The target was a DeoR-family transcriptional regulator from Sulfobacillus thermosulfidooxidans.

Target sequence: MNQDLRRARIVDIIMKNSAVKVEELAHELHASLATIRRDLTYLEKQGQILRTFGGAVSVPSSTELSLQKRALTHLEAKNRIAQASLPLLLTSQSVILDAGTTTGCLARLIPNDVSLTVITNGLNILMDLAYQDQIDLIALGGSLRHLNQAFIGDSAIMQLQTYHVDTCFLGAFGLDPGVGLTSPTAPQAYLKRKMAEAANKVYILADSSKFSVSFPHVTPLPHGVTVITEKAVDSTTAKKFHDRHWNIVSAAEFVDANHEGSA

Starting nanobody (VHH), numbered sequentially along the chain: QWQLVESGGGLVQAGGSLRLSCTASGRTLSDSMIGWYRQTAGNEREWVAFILGDVVTDYADSVKGRFTISRDNAKNTVYLQMNSLKPEDTAVYYCARISGRDGRGGLYRRWGQGTPVTVSS

A model of the two together, with the target as the first chain:
Amino acid sequence: MNQDLRRARIVDIIMKNSAVKVEELAHELHASLATIRRDLTYLEKQGQILRTFGGAVSVPSSTELSLQKRALTHLEAKNRIAQASLPLLLTSQSVILDAGTTTGCLARLIPNDVSLTVITNGLNILMDLAYQDQIDLIALGGSLRHLNQAFIGDSAIMQLQTYHVDTCFLGAFGLDPGVGLTSPTAPQAYLKRKMAEAANKVYILADSSKFSVSFPHVTPLPHGVTVITEKAVDSTTAKKFHDRHWNIVSAAEFVDANHEGSA
Amino acid sequence: QWQLVESGGGLVQAGGSLRLSCTASGRTLSDSMIGWYRQTAGNEREWVAFILGDVVTDYADSVKGRFTISRDNAKNTVYLQMNSLKPEDTAVYYCARISGRDGRGGLYRRWGQGTPVTVSS
């Protein structure tokens, strides 16, 4: 059984049983204790399980995926959202890029000849922009949250109080229109609120899979926030966002320029 | 192929108003990002305004409060209402459909032919 298949089986076993011991997994999968321990360490780093003393437990069904896993999920949708967001970024002189994979796609699209102030708490975004000398890159510091590789906490909030920017681009863990913007932890939700408060315009970059997802911690946001999503928006979804006094726009038309001329 | 056509330019006195139109043939604009740009002789085209969807708009600082971009999807047309015109607004005005490049960064703009606007003192 190859490593990827074995790791998928471990997740299935843990989801069915809620909790397992290393010895039980080793027996079930005909693998060494050392092999199972390495697999559990990997799966925990990916956010798929929680390690315990001598084993692992399942995570809740509204489970946050790791940054690396999310980067591979819905990639075409995230790229399209990022492309639609690029003009909004380029007409700004200063932006906040919230940590995330969709905002990470946007950061990677910034041309290398653009002068811009970028404030971010995303480690992936800092790394992607580190060599772009024309960007005035400002890192929000604090405690690193390993699962989504984002800095959070009071230090980031204190830094934000010294800035006012043109535009803020928020990522989303959950964006059920009946609930709003939601995050797995309170510090994440609070930091997103503070990012939005520091900006004249606020965009939420969210693929449509987020519309059926909510997490426990709500970020209250003002009227006039705009959601950018990848698909044409049906009238029911649009009405629900409108009832929140938020806008929603489709990135469906942001395709390769070479495809615009085809029949 | 489809085309964008600007109209509504002309000569106007300072303080006056004009409404520019950008109409597409052969393609629906309703979900497209449309921008207005302007160009004076010897200079690169300068961004003026854009609209995304029905409600997301932004303006260059030099025109905020005086210009309004809007769309009429039934007529497949995007408008630029220009009020309180100044001599420095004199330029050739272009509309463009804005799209992304295939993952390479930057923007592609499909331009109209332009409509000249002259604002006299």
């Amino acid at each position: 059984m190859n490593q990827d298949l074995r790791r998928a089986r471990i997740v299935d076993i843990i989801m069915k049983n809620s909790a397992v011991k290393v010895e039980e997994l080793a027996h079930e999968l005909h693998a060494s204790l050392a092999t199972i321990r390495r697999d559990l360490t990997y799966l925990e780093k990916q956010g798929q399980i929680l390690r315990t003393f001598g084993g692992a437990v399942s995570v809740p069904s509204s489970t946050e995926l790791s940054l690396q896993k999310r980067a591979l999920t819905h990639l075409e949708a995230k790229n399209r959202i990022a492309q639609a967001s690029l003009p909004l970024l380029l007409t700004s002189q200063s932006v906040i890029l919230d940590a995330g994979t969709t905002t990470g796609c946007l950061a990677r699209l910034i041309p290398n000849d653009v002068s811009l102030t970028v404030i971010t708490n995303g480690l992936n975004i800092l790394m992607d922009l580190a060599y772009q000398d024309q960007i005035d890159l400002i890192a929000l510091g604090g405690s690193l949250r390993h699962l989504n590789q984002a800095f959070i906490g009071d230090s980031a909030i204190m830094q934000l109080q010294t800035y006012h920017v043109d535009t803020c681009f928020l990522g989303a863990f959950g964006l059920d229109p009946g609930v709003g913007l939601t995050s797995p932890t309170a510090p994440q939700a609070y930091l997103k609120r503070k990012m939005a408060e520091a900006a004249n315009k606020v965009y939420i970059l969210a693929d449509s899979s987020k519309f059926s997802v909510s997490f426990p911690h709500v970020t209250p946001l003002p009227h006039g926030v705009t959601v950018i999503t990848e698909k044409a928006v049906d009238s029911t979804t649009a009405k629900k966002f409108h009832d929140r006094h938020w806008n929603i726009v489709s990135a469906a038309e942001f395709v390769d320029a070479n495809h615009e001329g085809s029949a | 192929q489809w085309q964008l056509v600007e109209s509504g330019g002309g000569l106007v006195q300072a303080g006056g108003s004009l409404r520019l139109s950008c109409t597409a043939s052969g393609r629906t604009l309703s979900d497209s990002m449309i921008g207005w740009y302007r160009q004076t002789a010897g200079n690169e085209r300068e961004w003026v305004a854009f609209i995304l969807g029905d409600v997301v708009t932004d303006y260059a600082d030099s025109v905020k409060g005086r210009f309004t971009i809007s769309r009429d999807n039934a007529k497949n047309t995007v408008y630029l209402q220009m009020n309180s015109l100044k001599p420095e607004d004199t330029a050739v005005y272009y509309c463009a459909r804005i799209s992304g490049r295939d993952g390479r960064g930057g923007l592609y703009r499909r331009w109209g032919q332009g409509t000249p606007v002259t604002v006299s003192s």

Every structure and binding outcome here came from prediction, not measurement.

## Mutant 1: Gly105 to Tyr

Gly105, in the binder's CDR3, only grazed target Leu109. Changing it to Tyr was predicted to disfavor binding, so the starting design remained the parent sequence. The ring packed against Leu109, but binder Arg27 and Arg97 lost their salt bridges to target Glu253, which probably outweighed the gain.

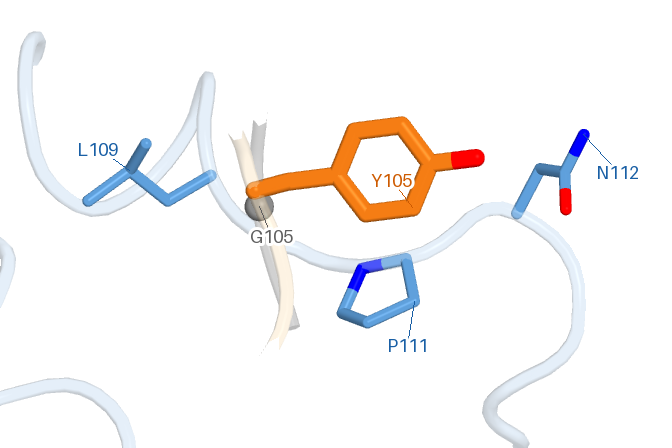
Binder Gly105 to Tyr, with the old residue in gray, the new one in orange and target Leu109, Pro111 and Asn112 in blue. These views use one predicted model apiece and draw its polar contacts as dashes; the text counts only contacts that most of the models share.

## Mutant 2: Met33 to Leu

Met33 in CDR1 rested on target Pro87 and Phe254. Against the parent sequence, Met33 to Leu likely lost on predicted binding by a wide margin. The mutant could not be placed reliably on the target. Leucine's shorter, branched side chain may have fitted this hydrophobic patch less well than flexible methionine.

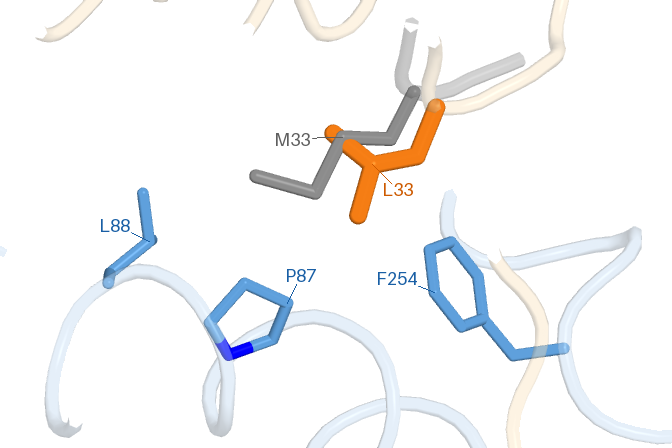
Binder Met33 to Leu, with target Pro87, Leu88 and Phe254.

## Mutant 3: Asp58 to Asn

Asp58 in CDR2 formed a salt bridge with target Lys201. The Asn variant was predicted to engage the target far more strongly, and it became the parent sequence. Asn58 hydrogen-bonded to both Thr91 and Lys201 of the target, plausibly because an amide can donate as well as accept hydrogen bonds. Elsewhere, binder Tyr108 gained packing against target Glu260, and binder Asp102 no longer sat near the like charge of target Asp256.

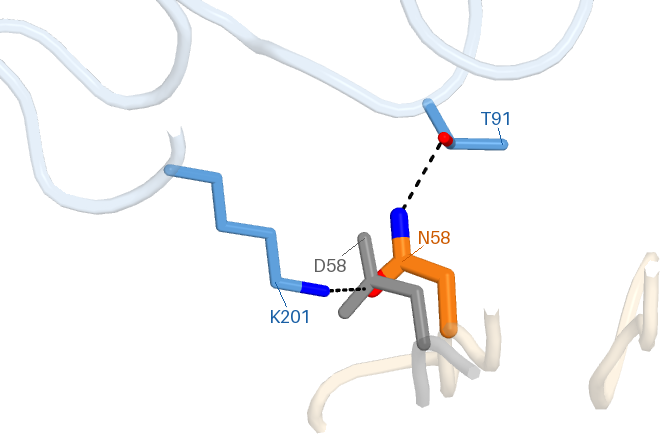
Binder Asp58 to Asn, with target Thr91 and Lys201.

## Mutant 4: Val55 to Asn, Gly100 to Tyr, Tyr108 to Met

Val55 in CDR2 lay against target Asn247. In CDR3, Gly100 brushed target Gln83, Phe254 and Val255, while Tyr108 rested on target Ala257 and Glu260. Introducing the three changes sharply decreased predicted affinity.

Tyr100 packed against target Gln83, Leu86 and Phe254, but Asn55 hardly reached Asn247 and Met108 made no lasting contact. The binder shifted, losing the salt bridges from its Arg27 to target Glu253 and from its Arg97 to target Glu260. That shift may explain the loss, though no single change could be blamed.

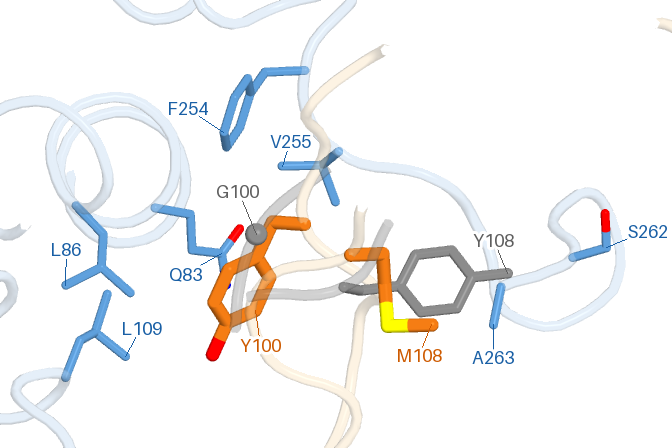
Binder Gly100 to Tyr and Tyr108 to Met, with target residues including Gln83, Leu86 and Phe254.

## Mutant 5: Leu107 to Phe

Leu107 in CDR3 sat on the target's helical residues Leu86, Pro87 and Leu90. Changing it to Phe strongly disfavored modelled binding. The ring kept Leu86 and Pro87 but lost Leu90, suggesting that leucine's shape suited the helix better. A new hydrogen bond from binder Ser32 to target Glu253 apparently did not compensate.

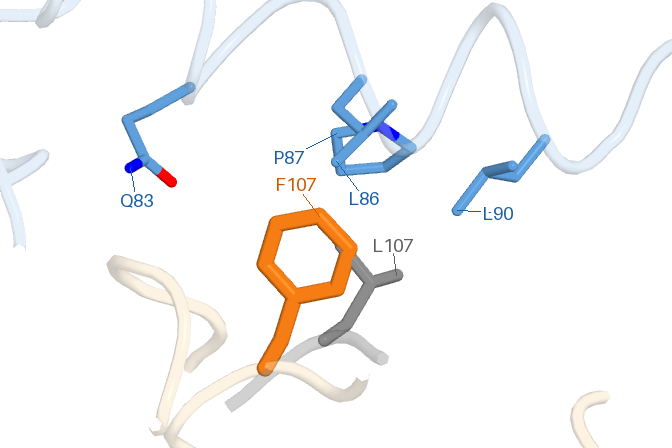
Binder Leu107 to Phe, with target Gln83, Leu86, Pro87 and Leu90.

## Mutant 6: Val56 to Trp

Val56 in CDR2 packed against the target's strand residues Tyr203, Thr226 and Val249. Against the parent sequence, Val56 to Trp was expected to lose heavily on binding. No dependable bound arrangement emerged, perhaps because the indole was too bulky for the space.

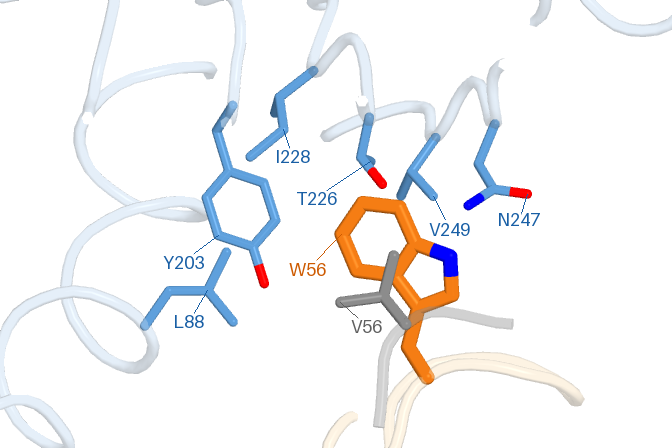
Binder Val56 to Trp, with target residues including Tyr203, Thr226 and Val249.

## Mutant 7: Gly53 to Ile

Gly53 in CDR2 lightly touched target Val249. The Ile variant was predicted to engage the target far less strongly than the parent sequence did. Its placement was uncertain, so contacts offered no explanation. The loop may have needed glycine's small size or backbone freedom.

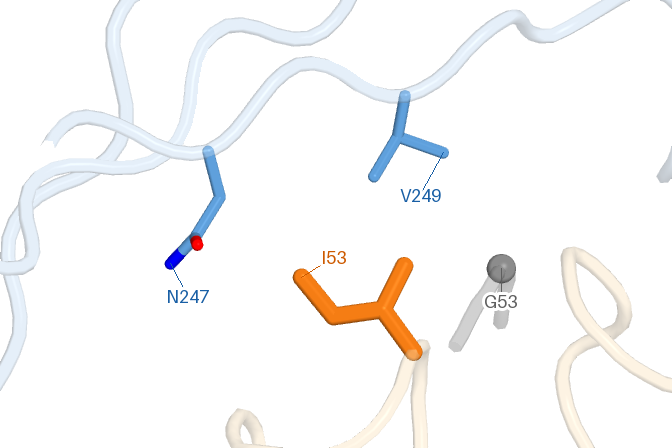
Binder Gly53 to Ile, with target Asn247 and Val249.

## Mutant 8: Leu52 to Phe

Leu52 in CDR2 leaned on target Val249. Introducing Phe increased predicted affinity, and the change joined Asn58 in the parent sequence. The ring kept Val249 and also reached target Ala84, Ser250 and Phe254, probably filling a largely nonpolar space more completely. Binder Tyr108 meanwhile lost its packing against target Ala257.

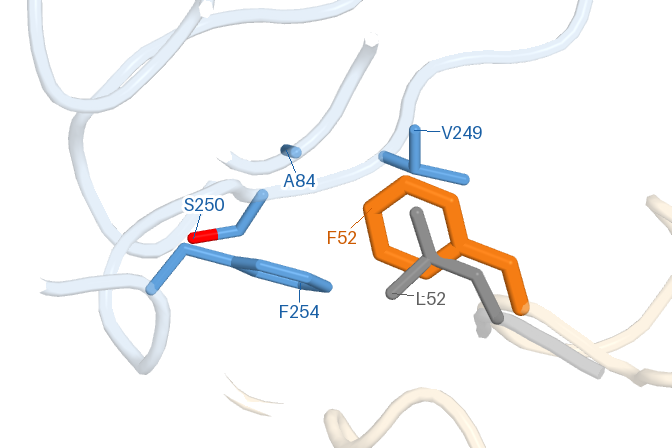
Binder Leu52 to Phe, with target Ala84, Val249, Ser250 and Phe254.

## Mutant 9: Phe52 to Ile

Binder Phe52 now spanned target Ala84, Val249, Ser250 and Phe254. Changing it to Ile greatly disfavored computed binding. The mutant found no convincing position on the target. Since both Leu and Ile trailed Phe, this site seemed to prefer a broad aromatic ring to a smaller aliphatic group.

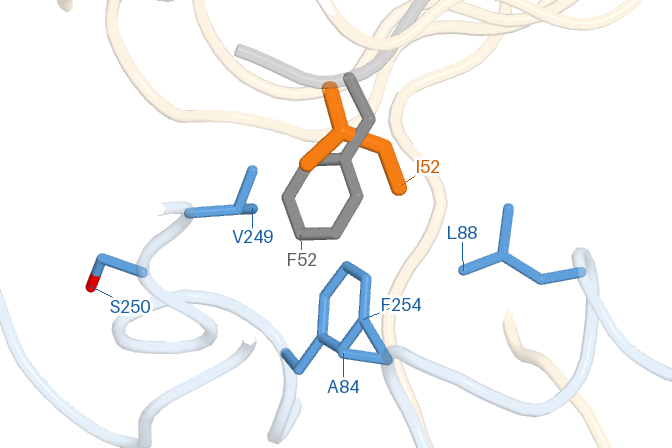
Binder Phe52 to Ile, with target Ala84, Leu88, Val249, Ser250 and Phe254.

## Mutant 10: Arg27 to Lys, Asp31 to Glu, Gly103 to Arg

In CDR1, Arg27 formed a salt bridge with target Glu253, while Asp31 held a negative charge near that same acid. Gly103 in CDR3 skimmed target Ala257. Against the parent sequence, the combination likely won on predicted binding, and all three changes were carried forward.

Lys27 kept the salt bridge, Glu31 only grazed target Ser250 and Glu253, and Arg103 had no consistent partner. Binder Val56 also picked up packing against target Tyr203. Reduced repulsion at position 31 was a plausible reason, but no change was tested alone.

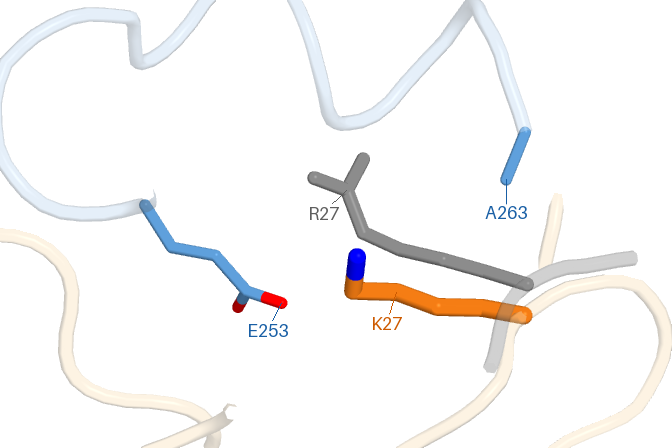
Binder Arg27 to Lys, with target Glu253 and Ala263.

## Mutant 11: Thr57 to Ser, Arg97 to Gly, Ser99 to Thr

The backbone of Thr57 in CDR2 hydrogen-bonded to target Lys201. In CDR3, Arg97 formed salt bridges with target Glu253 and Glu260, and Ser99 brushed both acids and target Phe254. This variant was modelled to engage the target much less strongly than the parent sequence did.

Ser57 kept the backbone bond and Thr99 made a backbone-to-backbone hydrogen bond with target Val255, but Gly97 held neither acid. Losing those bridges may have mattered, although the changes were not separated.

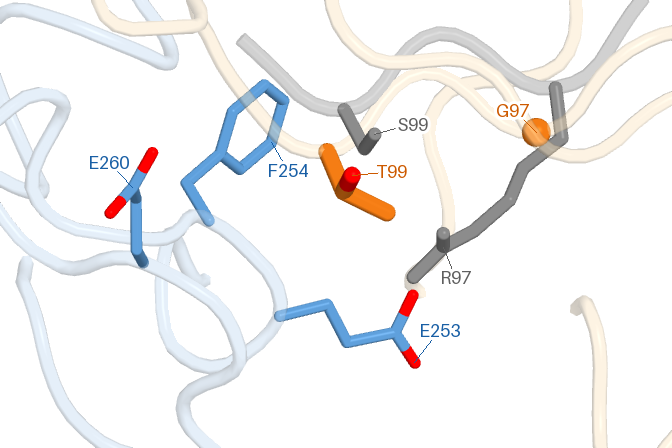
Binder Ser99 to Thr and Arg97 to Gly, with target Glu253, Phe254 and Glu260.

## Mutant 12: Met33 to His

Binder Met33 still lay against target Pro87 and Phe254. Introducing His greatly decreased predicted affinity. It kept both contacts and added target Leu88, but binder Lys27 lost its bridge to target Glu253 and binder Phe52 came away from target Ser250. As with Leu, a less adaptable side chain may have seated the binder poorly.

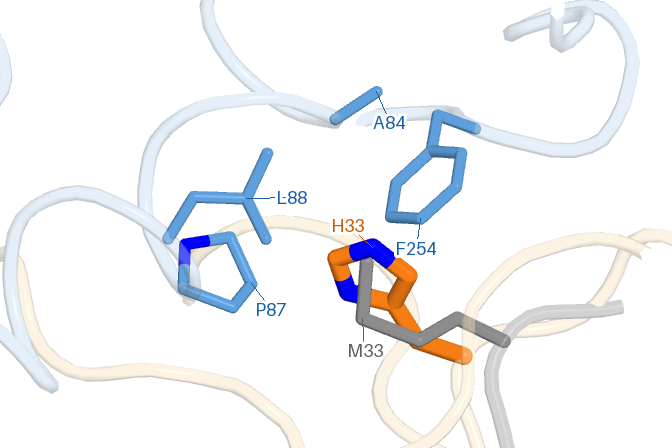
Binder Met33 to His, with target Ala84, Pro87, Leu88 and Phe254.

## Mutant 13: Val56 to Gln, Thr57 to Glu, Arg101 to Ile

Binder Val56 rested on target Tyr203 and Thr226, beside binder Thr57's backbone bond to target Lys201. Arg101 in CDR3 lay along target Leu86 and Leu109, hydrogen-bonding to the latter's backbone and, through its own backbone, to target Gln83. Together, the changes strongly disfavored predicted binding.

Gln56 hydrogen-bonded to Tyr203 and Thr226, and Ile101 packed against Gln83, Leu86 and Leu109. However, the hydrogen bonds at binder positions 57 and 101 disappeared, a possible cause that could not be pinned on one change.

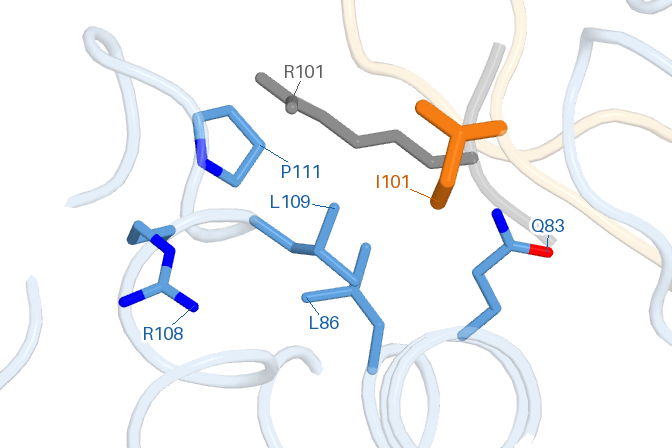
Binder Arg101 to Ile, with target residues including Gln83, Leu86 and Leu109.

## Mutant 14: Arg97 to Tyr

Binder Arg97 paired with target Glu253 and Glu260. Against the parent sequence, Arg97 to Tyr roughly tied on predicted binding, and Arg was retained. Tyr97 traded both salt bridges for a hydrogen bond to Glu253, suggesting that a long hydrogen-bond donor could serve here without a charge.

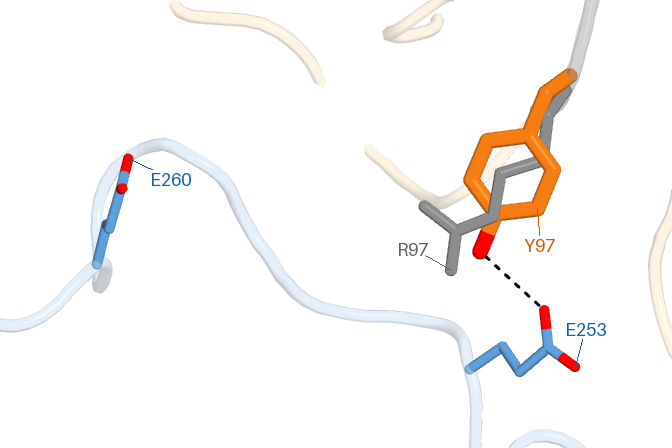
Binder Arg97 to Tyr, with target Glu253 and Glu260.

## Mutant 15: Arg101 to Glu, Tyr108 to Asn, Arg110 to Gly

In CDR3, Arg101 contacted target Gln83, Leu86 and Leu109, Tyr108 just reached target Glu260, and Arg110 had no stable target partner. This variant was predicted to engage the target far more weakly than the parent sequence did.

Glu101 made only glancing contacts, and Asn108 and Gly110 made none that persisted. Binder Leu107 lost target Leu86 and Pro87, and binder Lys27 lost its salt bridge. Making CDR3 more negative near an acidic stretch of the target may have contributed, though the individual effects were unresolved.

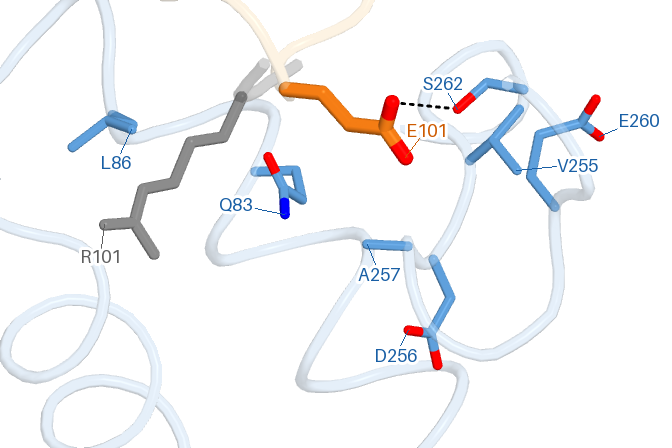
Binder Arg101 to Glu, with target residues including Gln83, Val255, Asp256 and Glu260.

## Overall best design

Mutant 10 ranked best, with predicted binding far better than the start. It carried Arg27 to Lys, Asp31 to Glu, Leu52 to Phe, Asp58 to Asn and Gly103 to Arg.

Final sequence: QWQLVESGGGLVQAGGSLRLSCTASGKTLSESMIGWYRQTAGNEREWVAFIFGDVVTNYADSVKGRFTISRDNAKNTVYLQMNSLKPEDTAVYYCARISGRDRRGGLYRRWGQGTPVTVSS

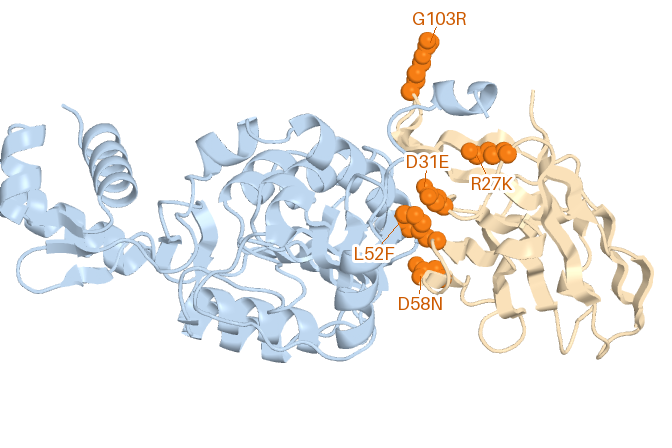
The whole final complex, with the target in pale blue, the binder in pale orange and side chains differing from the start as orange spheres.

## What the predictions favored

The predictions favored closely fitted hydrophobic side chains over the target's Ala84 to Thr91 helix, nearby strands and Phe254. On the binder, this meant flexible Met33, aromatic Phe52, compact Val56 and aliphatic Leu107, alongside Trp47 and Phe50, which were never varied.

Around that core, they favored an amide at binder position 58 for target Thr91 and Lys201, and Arg or Tyr at binder position 97 for target Glu253. The best binder also kept a positive residue at 27 and the packing and hydrogen bonds of Arg101, though neither position was tested alone.

They argued against bulk at binder positions 53 and 56, Leu or His at 33, Ile at 52, Tyr at 105 and Phe at 107. Added local packing did not pay when salt bridges to target Glu253 were lost along with it.